A phenylalanine on one of the target's helices lies at the heart of this site, among other nonpolar side chains and a scattering of charges. The target is a sarcoplasmic calcium-binding protein-like sequence from Liolophura japonica, and its partner is a 70-residue minibinder. All structures and outcomes here are computed, and none has been checked by experiment.

Target: MDLDMYIQKKWTALFKFANFSQTGKFTFAEAMEYPVQLLRAGKVEHAFVLARAYKKHWDSILEALDKPKDEASVGQDDWVKAQTIVSKQDWYLRELIPTATMAFIDIMDIDKDGTVSFEEWRNYYTMQGVKSEEFIRSTFAKMDSNNDGVISRKEFEHALKVYNSRHEPGNDYSFLYTLD

Starting binder: EEEEIAEKLQEELMKFLDSENLVDEKELKKIAKKFLKELKKLKGDEAKEKIFELIKKFLTKLFWKIGKPF

The predicted pose of the binder on its target:
């Protein structure tokens, strides 16, 4: 599989994971679900920061497709094409990924002990509509690299950075969203 | 608990509107005023069940209108 096809496969997997409604069309309202989860966790300032970052991402996706700003939804093939372009932009790795990573950690680490338990990990994937216990357990096992029963914040931060910046089969955390 | 979230949200909303050099500030403030009015109408068990649906609708509308295109 050449590199371009591999990258498209990765973004396709991410789209399917993010489109928890399983409609094949992603909407801005769906992007606001994670800011809402931050509000449920009492992280109001972080929710506004994330919402702004996701709006910038949404606009960037539409711009890459040369679509009007009031476009209601983006289908999978269009989103993957646009994401391939947007993910190479400097602000994506410098601003979006750190912001989203902090948000996911804030949502997952309910008891704020600095680690992510299996129960917290399962809640995260269940919130996205993932029902496969086998998938959830497998991904947790791969993330728990020192086998101590938890995922550190540093491990998760590293995984998301690598996923979004390196495209190396078997060595880029692509397992995070590959549902098979 | 829901009332506390609403108060914090109102605080952060005002900070956001004051700290931004927004292209369409008048429309954004109108959206915010309508949301705060709707939020005050929620009471008791209805607030516990409906507040986050209202907040999602509000965030979607507010940030849809944020005018920083690429």
């Amino acid at each position: 599989m050449d590199l371009d096809m591999y990258i498209q496969k990765k973004w396709t997997a991410l789209f399917k994971f993010a489109n928890f409604s399983q409609t094949g069309k992603f909407t801005f309202a769906e992007a606001m679900e994670y800011p809402v989860q931050l509000l449920r966790a009492g992280k109001v300032e972080h929710a506004f920061v994330l919402a702004r970052a996701y709006k910038k991402h949404w606009d960037s996706i539409l711009e890459a497709l040369d679509k009007p700003k009031d476009e209601a939804s983006v289908g999978q093939d269009d989103w993957v094409k646009a994401q391939t372009i947007v993910s190479k932009q400097d602000w994506y790795l410098r601003e979006l990924i750190p912001t989203a990573t902090m948000a996911f950690i804030d949502i997952m680490d309910i008891d704020k002990d600095g680690t992510v338990s299996f129960e917290e990990w399962r809640n995260y994937y269940t919130m996205q509509g993932v029902k496969s216990e086998e998938f959830i357990r497998s991904t947790f096992a791969k993330m728990d690299s020192n086998n101590d029963g938890v995922i550190s914040r540093k491990e998760f931060e590293h995984a998301l950075k690598v996923y979004n910046s390196r495209h190396e089969p078997g060595n880029d955390y692509s397992f995070l969203y590959t549902l098979d | 608990e829901e009332e506390e979230i609403a108060e914090k949200l109102q605080e952060e909303l005002m900070k956001f509107l004051d700290s931004e050099n927004l292209v369409d500030e008048k429309e954004l403030k109108k959206i915010a005023k309508k949301f705060l009015k709707e939020l005050k109408k929620l009471k008791g068990d209805e607030a516990k069940e409906k507040i986050f649906e209202l907040i999602k609708k509000f965030l979607t509308k507010l940030f849809w209108k944020i005018g920083k295109p690429f």

The binder's first and third helices both meet that phenylalanine, Phe48. Each step changes the template, meaning the best design so far, and is compared with it.

## Step 1: Positions 5 and 12

The sequence containing I5T+E12D is predicted to bind more loosely. In the binder's first helix, Glu12 rests against the target's Val44, Glu45 and Phe48, whereas the shorter Asp12 reaches only Val44. Thr5 also gives up a faint touch on the target's Leu39. Lost reach may explain the decline, and the template stays.

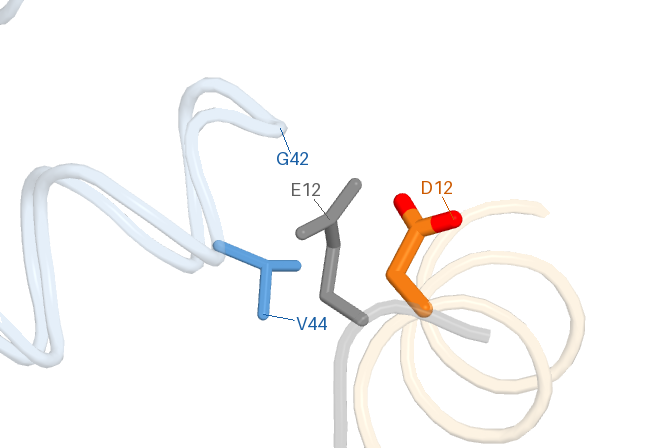
E12D near the target's Gly42 and Val44, with the old binder overlaid on the new pose, the old side chain gray, the new one orange and target residues blue. Dashes in these pictures mark polar contacts in a single prediction; some don't hold up in repeat predictions, and the text doesn't count them.

## Step 2: Positions 9, 66 and 70

For the binder carrying L9A+I66L+F70K, the predicted association is strongly disfavored relative to the template. Ala9 only grazes the target's Phe48, where leucine packed. In the binder's tail, Leu66 and Lys70 make no lasting contact, though Phe70 lay against the target's Asp59 and Glu63. Added packing by binder Leu59 and Thr60 apparently cannot compensate.

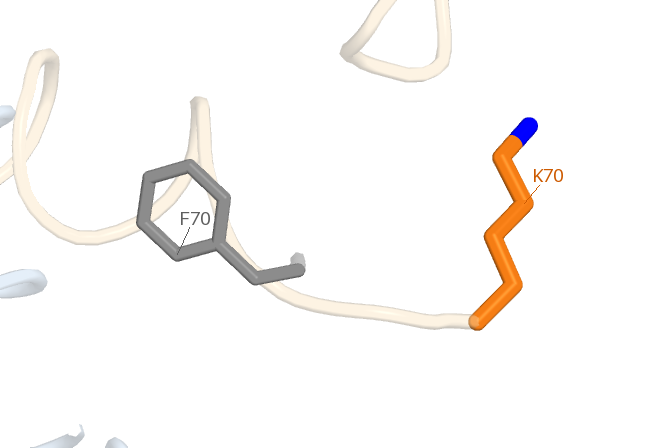
F70K, with the old binder overlaid on the new pose and no target residue near enough to draw.

## Step 3: Positions 8, 19 and 69

The predicted affinity conferred by K8R+S19Q+P69K roughly equals the template's. Binder Arg8 still packs on the target's Val44 and adds a hydrogen bond to the Gly42 backbone. Binder Gln19 bonds to the target's Arg52, while position 69 loses a marginal contact. Exposed hydrogen bonds compete with water, which may be why nothing is gained. The template stays.

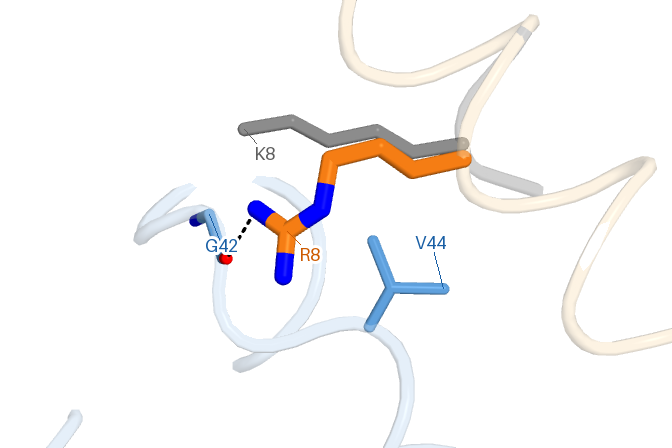
K8R beside the target's Gly42 and Val44.

## Step 4: Positions 12, 60 and 68

If the binder acquires E12W+T60P+K68R, the complex is expected to be far less stable. No reliable pose emerges, so the new contacts are unknown. Binder Thr60 packed on the target's Ala29 from within the third helix, which proline could distort. The bulky Trp12 is another suspect, while Lys68 had no steady contact to lose.

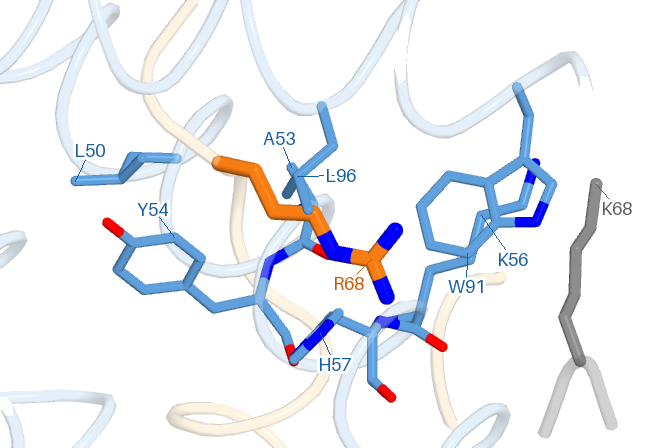
K68R overlaid on the earlier pose, near target residues including Tyr54, Lys56 and Trp91.

## Step 5: Positions 12, 64 and 66

E12Q+W64F+I66V probably improves binding, according to the prediction. Binder Gln12 keeps glutamate's packing on the target's Val44, Glu45 and Phe48 without placing a negative charge beside Glu45. Binder Phe64 retains the target's Phe28 and Asp70, trading Trp58 for Glu71 and Ala72, while Val66 remains peripheral. Relief of repulsion is plausible, though no change is tested alone. All three enter the template.

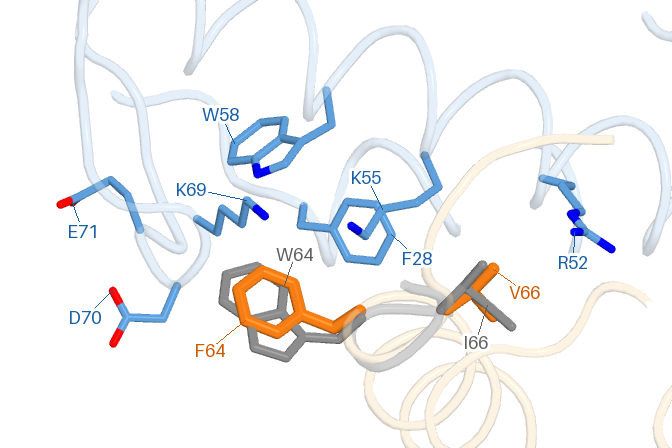
W64F and I66V among target residues including Phe28, Lys55, Trp58 and Asp70.

## Step 6: Positions 16, 52 and 63

With F16Q+F52M+F63H, the binder likely ranks far below the template in predicted binding, and its placement is uncertain. Binder Phe16 covered the target's Phe48; Phe52 covered Val36, Leu39 and Arg40; and Phe63 sat among Phe28, Phe48, Ala51 and Arg52. More polar or flexible replacements presumably suit these largely nonpolar surfaces less well.

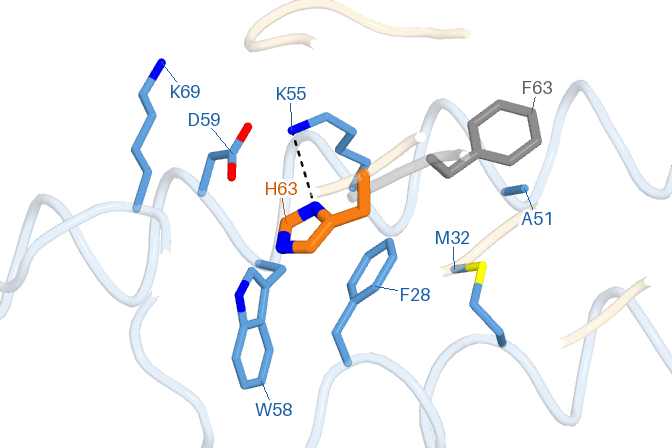
F63H with target residues including Phe28, Met32 and Ala51.

## Step 7: Positions 21, 59 and 69

The sequence containing N21Q+L59T+P69Y is predicted to bind far more loosely, with no dependable pose. The original residues all touched the target lightly, so contacts explain little. Still, binder Leu59 faces the target's nonpolar Met32, Pro35, Val36 and Leu39, where a short, polar threonine may fit poorly.

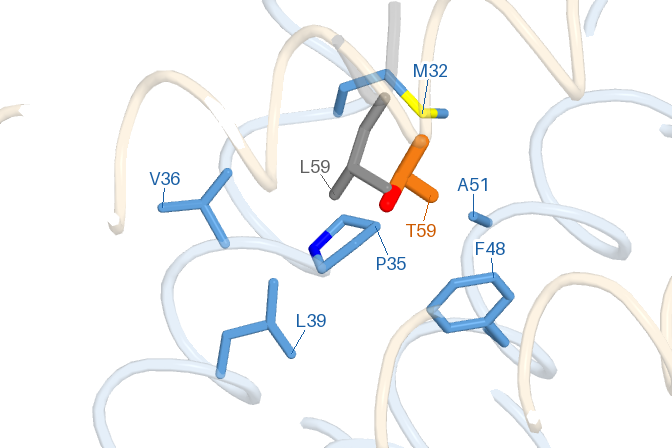
L59T overlaid on the earlier pose, near target residues including Met32, Val36 and Leu39.

## Step 8: Positions 12, 59 and 66

For the binder carrying Q12M+L59E+V66P, association is computed to be less favorable than for the template. The pose shifts: binder Met12 keeps only the target's Phe48, and Glu59 and Pro66 find no stable partners. A charge at position 59 would be costly to bury against the nonpolar patch, which may contribute to the move.

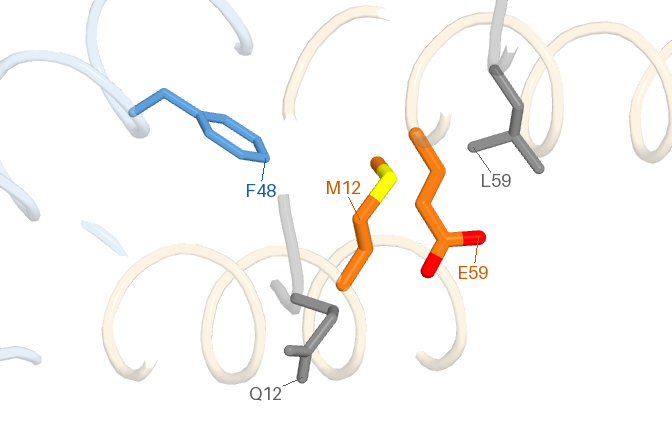
Q12M and L59E with the target's Phe48, the old binder overlaid on the new pose.

## Step 9: Positions 12 and 64

The modelled affinity conferred by Q12W+F64L trails the template's. Binder Trp12 packs only on the target's Phe48, and Leu64 only on Phe28. Binder Leu13 and Phe16 lose their hold on Phe48, although Leu59 gains packing there and on the target's Met32. The large indole may be displacing its neighbors.

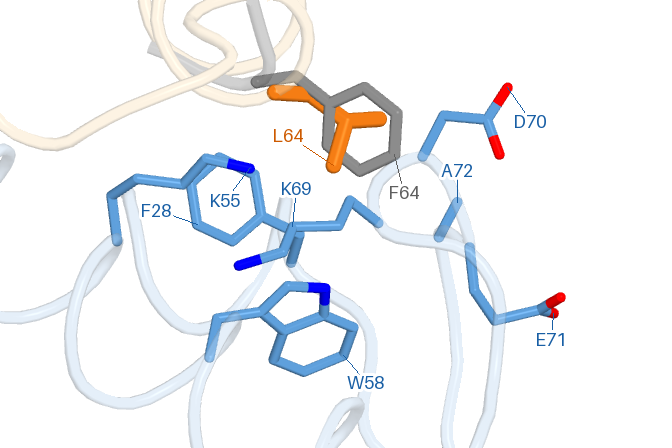
F64L near target residues including Phe28, Asp70, Glu71 and Ala72.

## Step 10: Positions 16, 52 and 63

Should the binder acquire F16M+F52A+F63R, the complex is predicted to be much less stable, again without a trustworthy pose. Ala52 offers little to cover the target's Val36 and Leu39, Met16 removes a ring from Phe48, and Arg63 could bring like charge near the target's Arg52. Their separate costs are unknown.

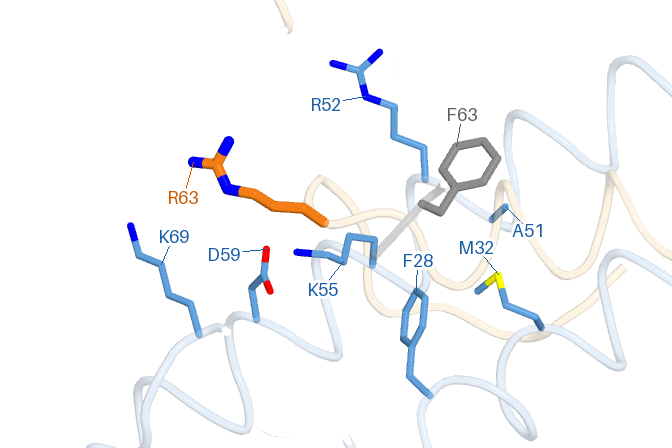
F63R overlaid on the earlier pose, near target residues including Phe28, Ala51 and Arg52.

## Step 11: Positions 5 and 7

I5L+E7K probably strengthens binding in the model. Binder Leu5 brushes the target's Leu39 and Val44, where isoleucine brushed Leu39 and Arg40, and position 7 stays off the interface. Far away, binder Lys68 gains a backbone hydrogen bond to the target's Lys69, which Phe70 now packs against. Local contacts do not explain the gain. Both changes join the template.

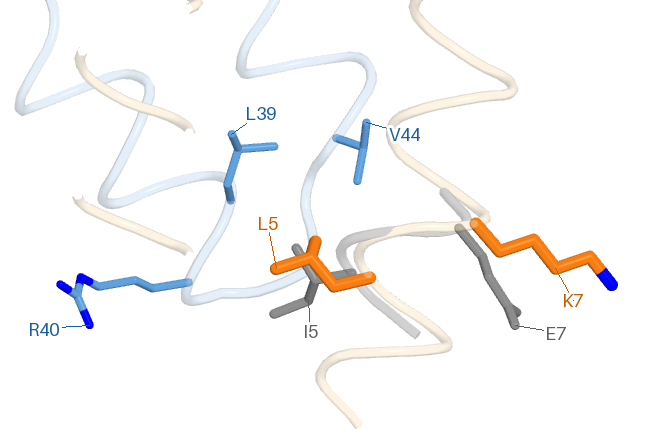
I5L and E7K with the target's Leu39, Arg40 and Val44.

## Step 12: Positions 52, 63 and 68

With F52Y+F63L+K68I, predicted binding likely ranks well below the template's, and the pose is unresolved. Tyr52 adds a hydroxyl to a ring that lay on the target's Val36 and Leu39, and Leu63 removes the ring between Phe28 and Phe48. Either could disturb packing. Binder Lys68 bonded through backbone, so isoleucine's effect is unclear.

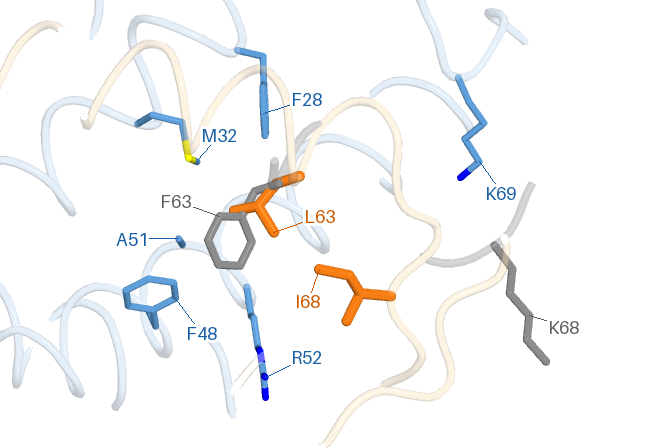
F63L and K68I with target residues including Phe28, Phe48 and Lys69.

## Step 13: Positions 2, 13 and 64

The sequence containing E2F+L13I+F64M is predicted to bind more tightly. Binder position 2 stays clear of the target, and Ile13 preserves packing on Phe48. Met64 keeps the target's Phe28 but releases Lys55 and the Asp70 to Ala72 stretch. Binder Leu59 gains Phe48, while the tail trades its contacts with the target's Lys69 for a salt bridge from Lys68 to the target's Glu63. This resettling may help. All three changes enter the template.

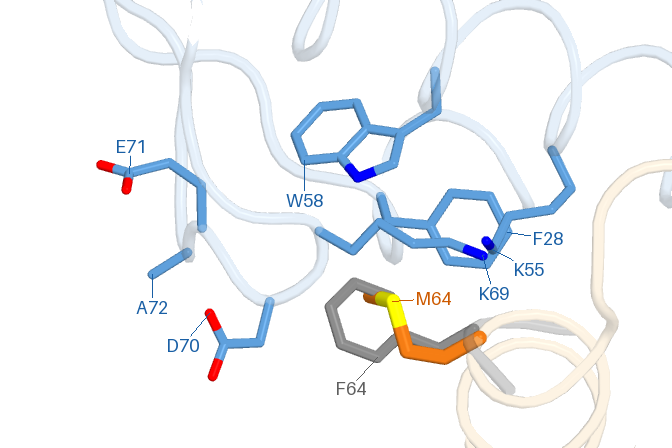
F64M near target residues including Phe28, Lys55 and Asp70.

## Step 14: Positions 52, 55 and 64

For the binder carrying F52Y+I55L+M64F, predicted association is disfavored relative to the template. Binder Tyr52 hydrogen-bonds to the target's Glu33 but leaves Leu39, which Leu55 still covers. Phe64 recovers its earlier contacts, yet binder Leu59 slides from the target's Met32 and Phe48 to Val36 and Leu39, and Val66 loses a backbone bond to Lys55. Central packing may matter more than these additions.

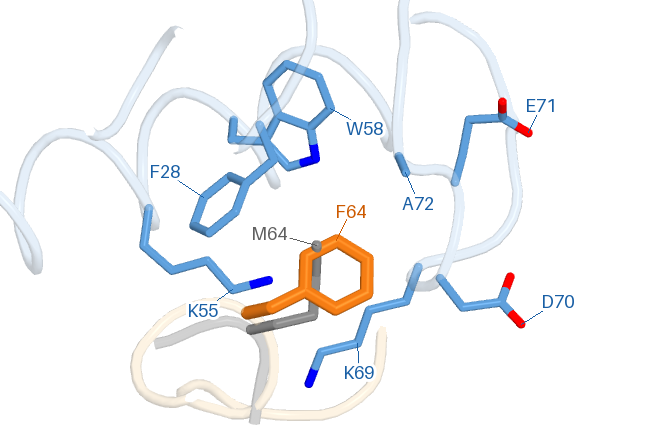
M64F near target residues including Phe28, Lys55, Asp70 and Glu71.

## Step 15: Positions 8, 36 and 63

The predicted affinity conferred by K8R+L36I+F63L falls far short of the template's. Binder Leu63 keeps the target's Phe28 and Ala51 but exchanges Phe48 and Arg52 for Met32 and Lys55. Binder Arg8 and Glu20 gain salt bridges, while Lys15 and Lys68 lose theirs. Since Ile36 makes no steady contact and K8R was tolerated in step 3, F63L is the likeliest cause.

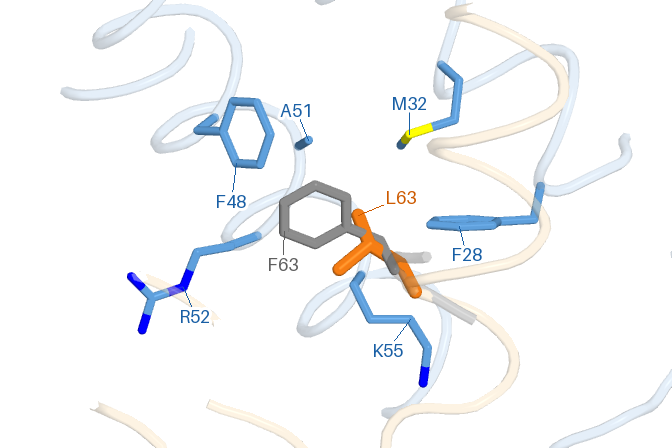
F63L among target residues including Phe28, Met32, Phe48 and Ala51.

## What the predictions favor

The best design is the template from step 13. It carries E2F+I5L+E7K+E12Q+L13I+W64M+I66V, has a confidently modelled interface and is predicted to bind far better than the start.

Final binder: EFEELAKKLQEQIMKFLDSENLVDEKELKKIAKKFLKELKKLKGDEAKEKIFELIKKFLTKLFMKVGKPF

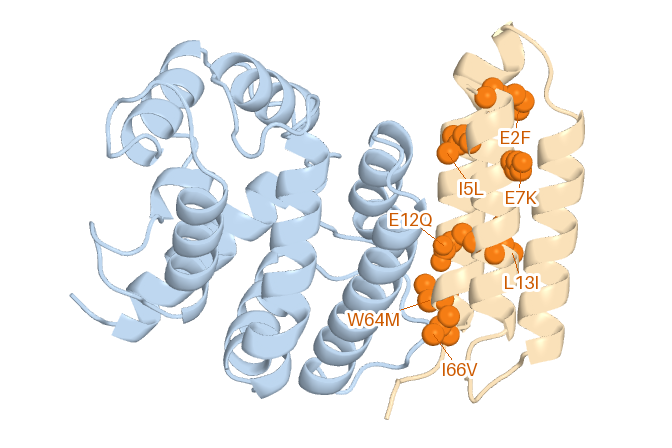
The final complex, with the target pale blue, the binder pale orange and side chains that differ from the start as orange spheres.

The predictions favor surrounding the target's Phe48 with nonpolar side chains: binder Leu9, Ile13, Phe16, Leu59 and Phe63. Binder Phe52 and Ile55 cover the surface around the target's Leu39, and position 64 meets Phe28, where methionine suffices. At position 12, neutral glutamine suits the spot beside the target's Glu45. Around the edge, binder Lys15, Lys56 and Lys68 pair with the target's Glu45, Glu33 and Glu63.

The changes to avoid, all judged in combination with others, are replacing Phe52 or Phe63, shrinking Leu9, making position 59 polar, putting aspartate or tryptophan at 12, and inserting proline into the third helix. Extra polar contacts at the rim do not appear to repay lost packing at the center.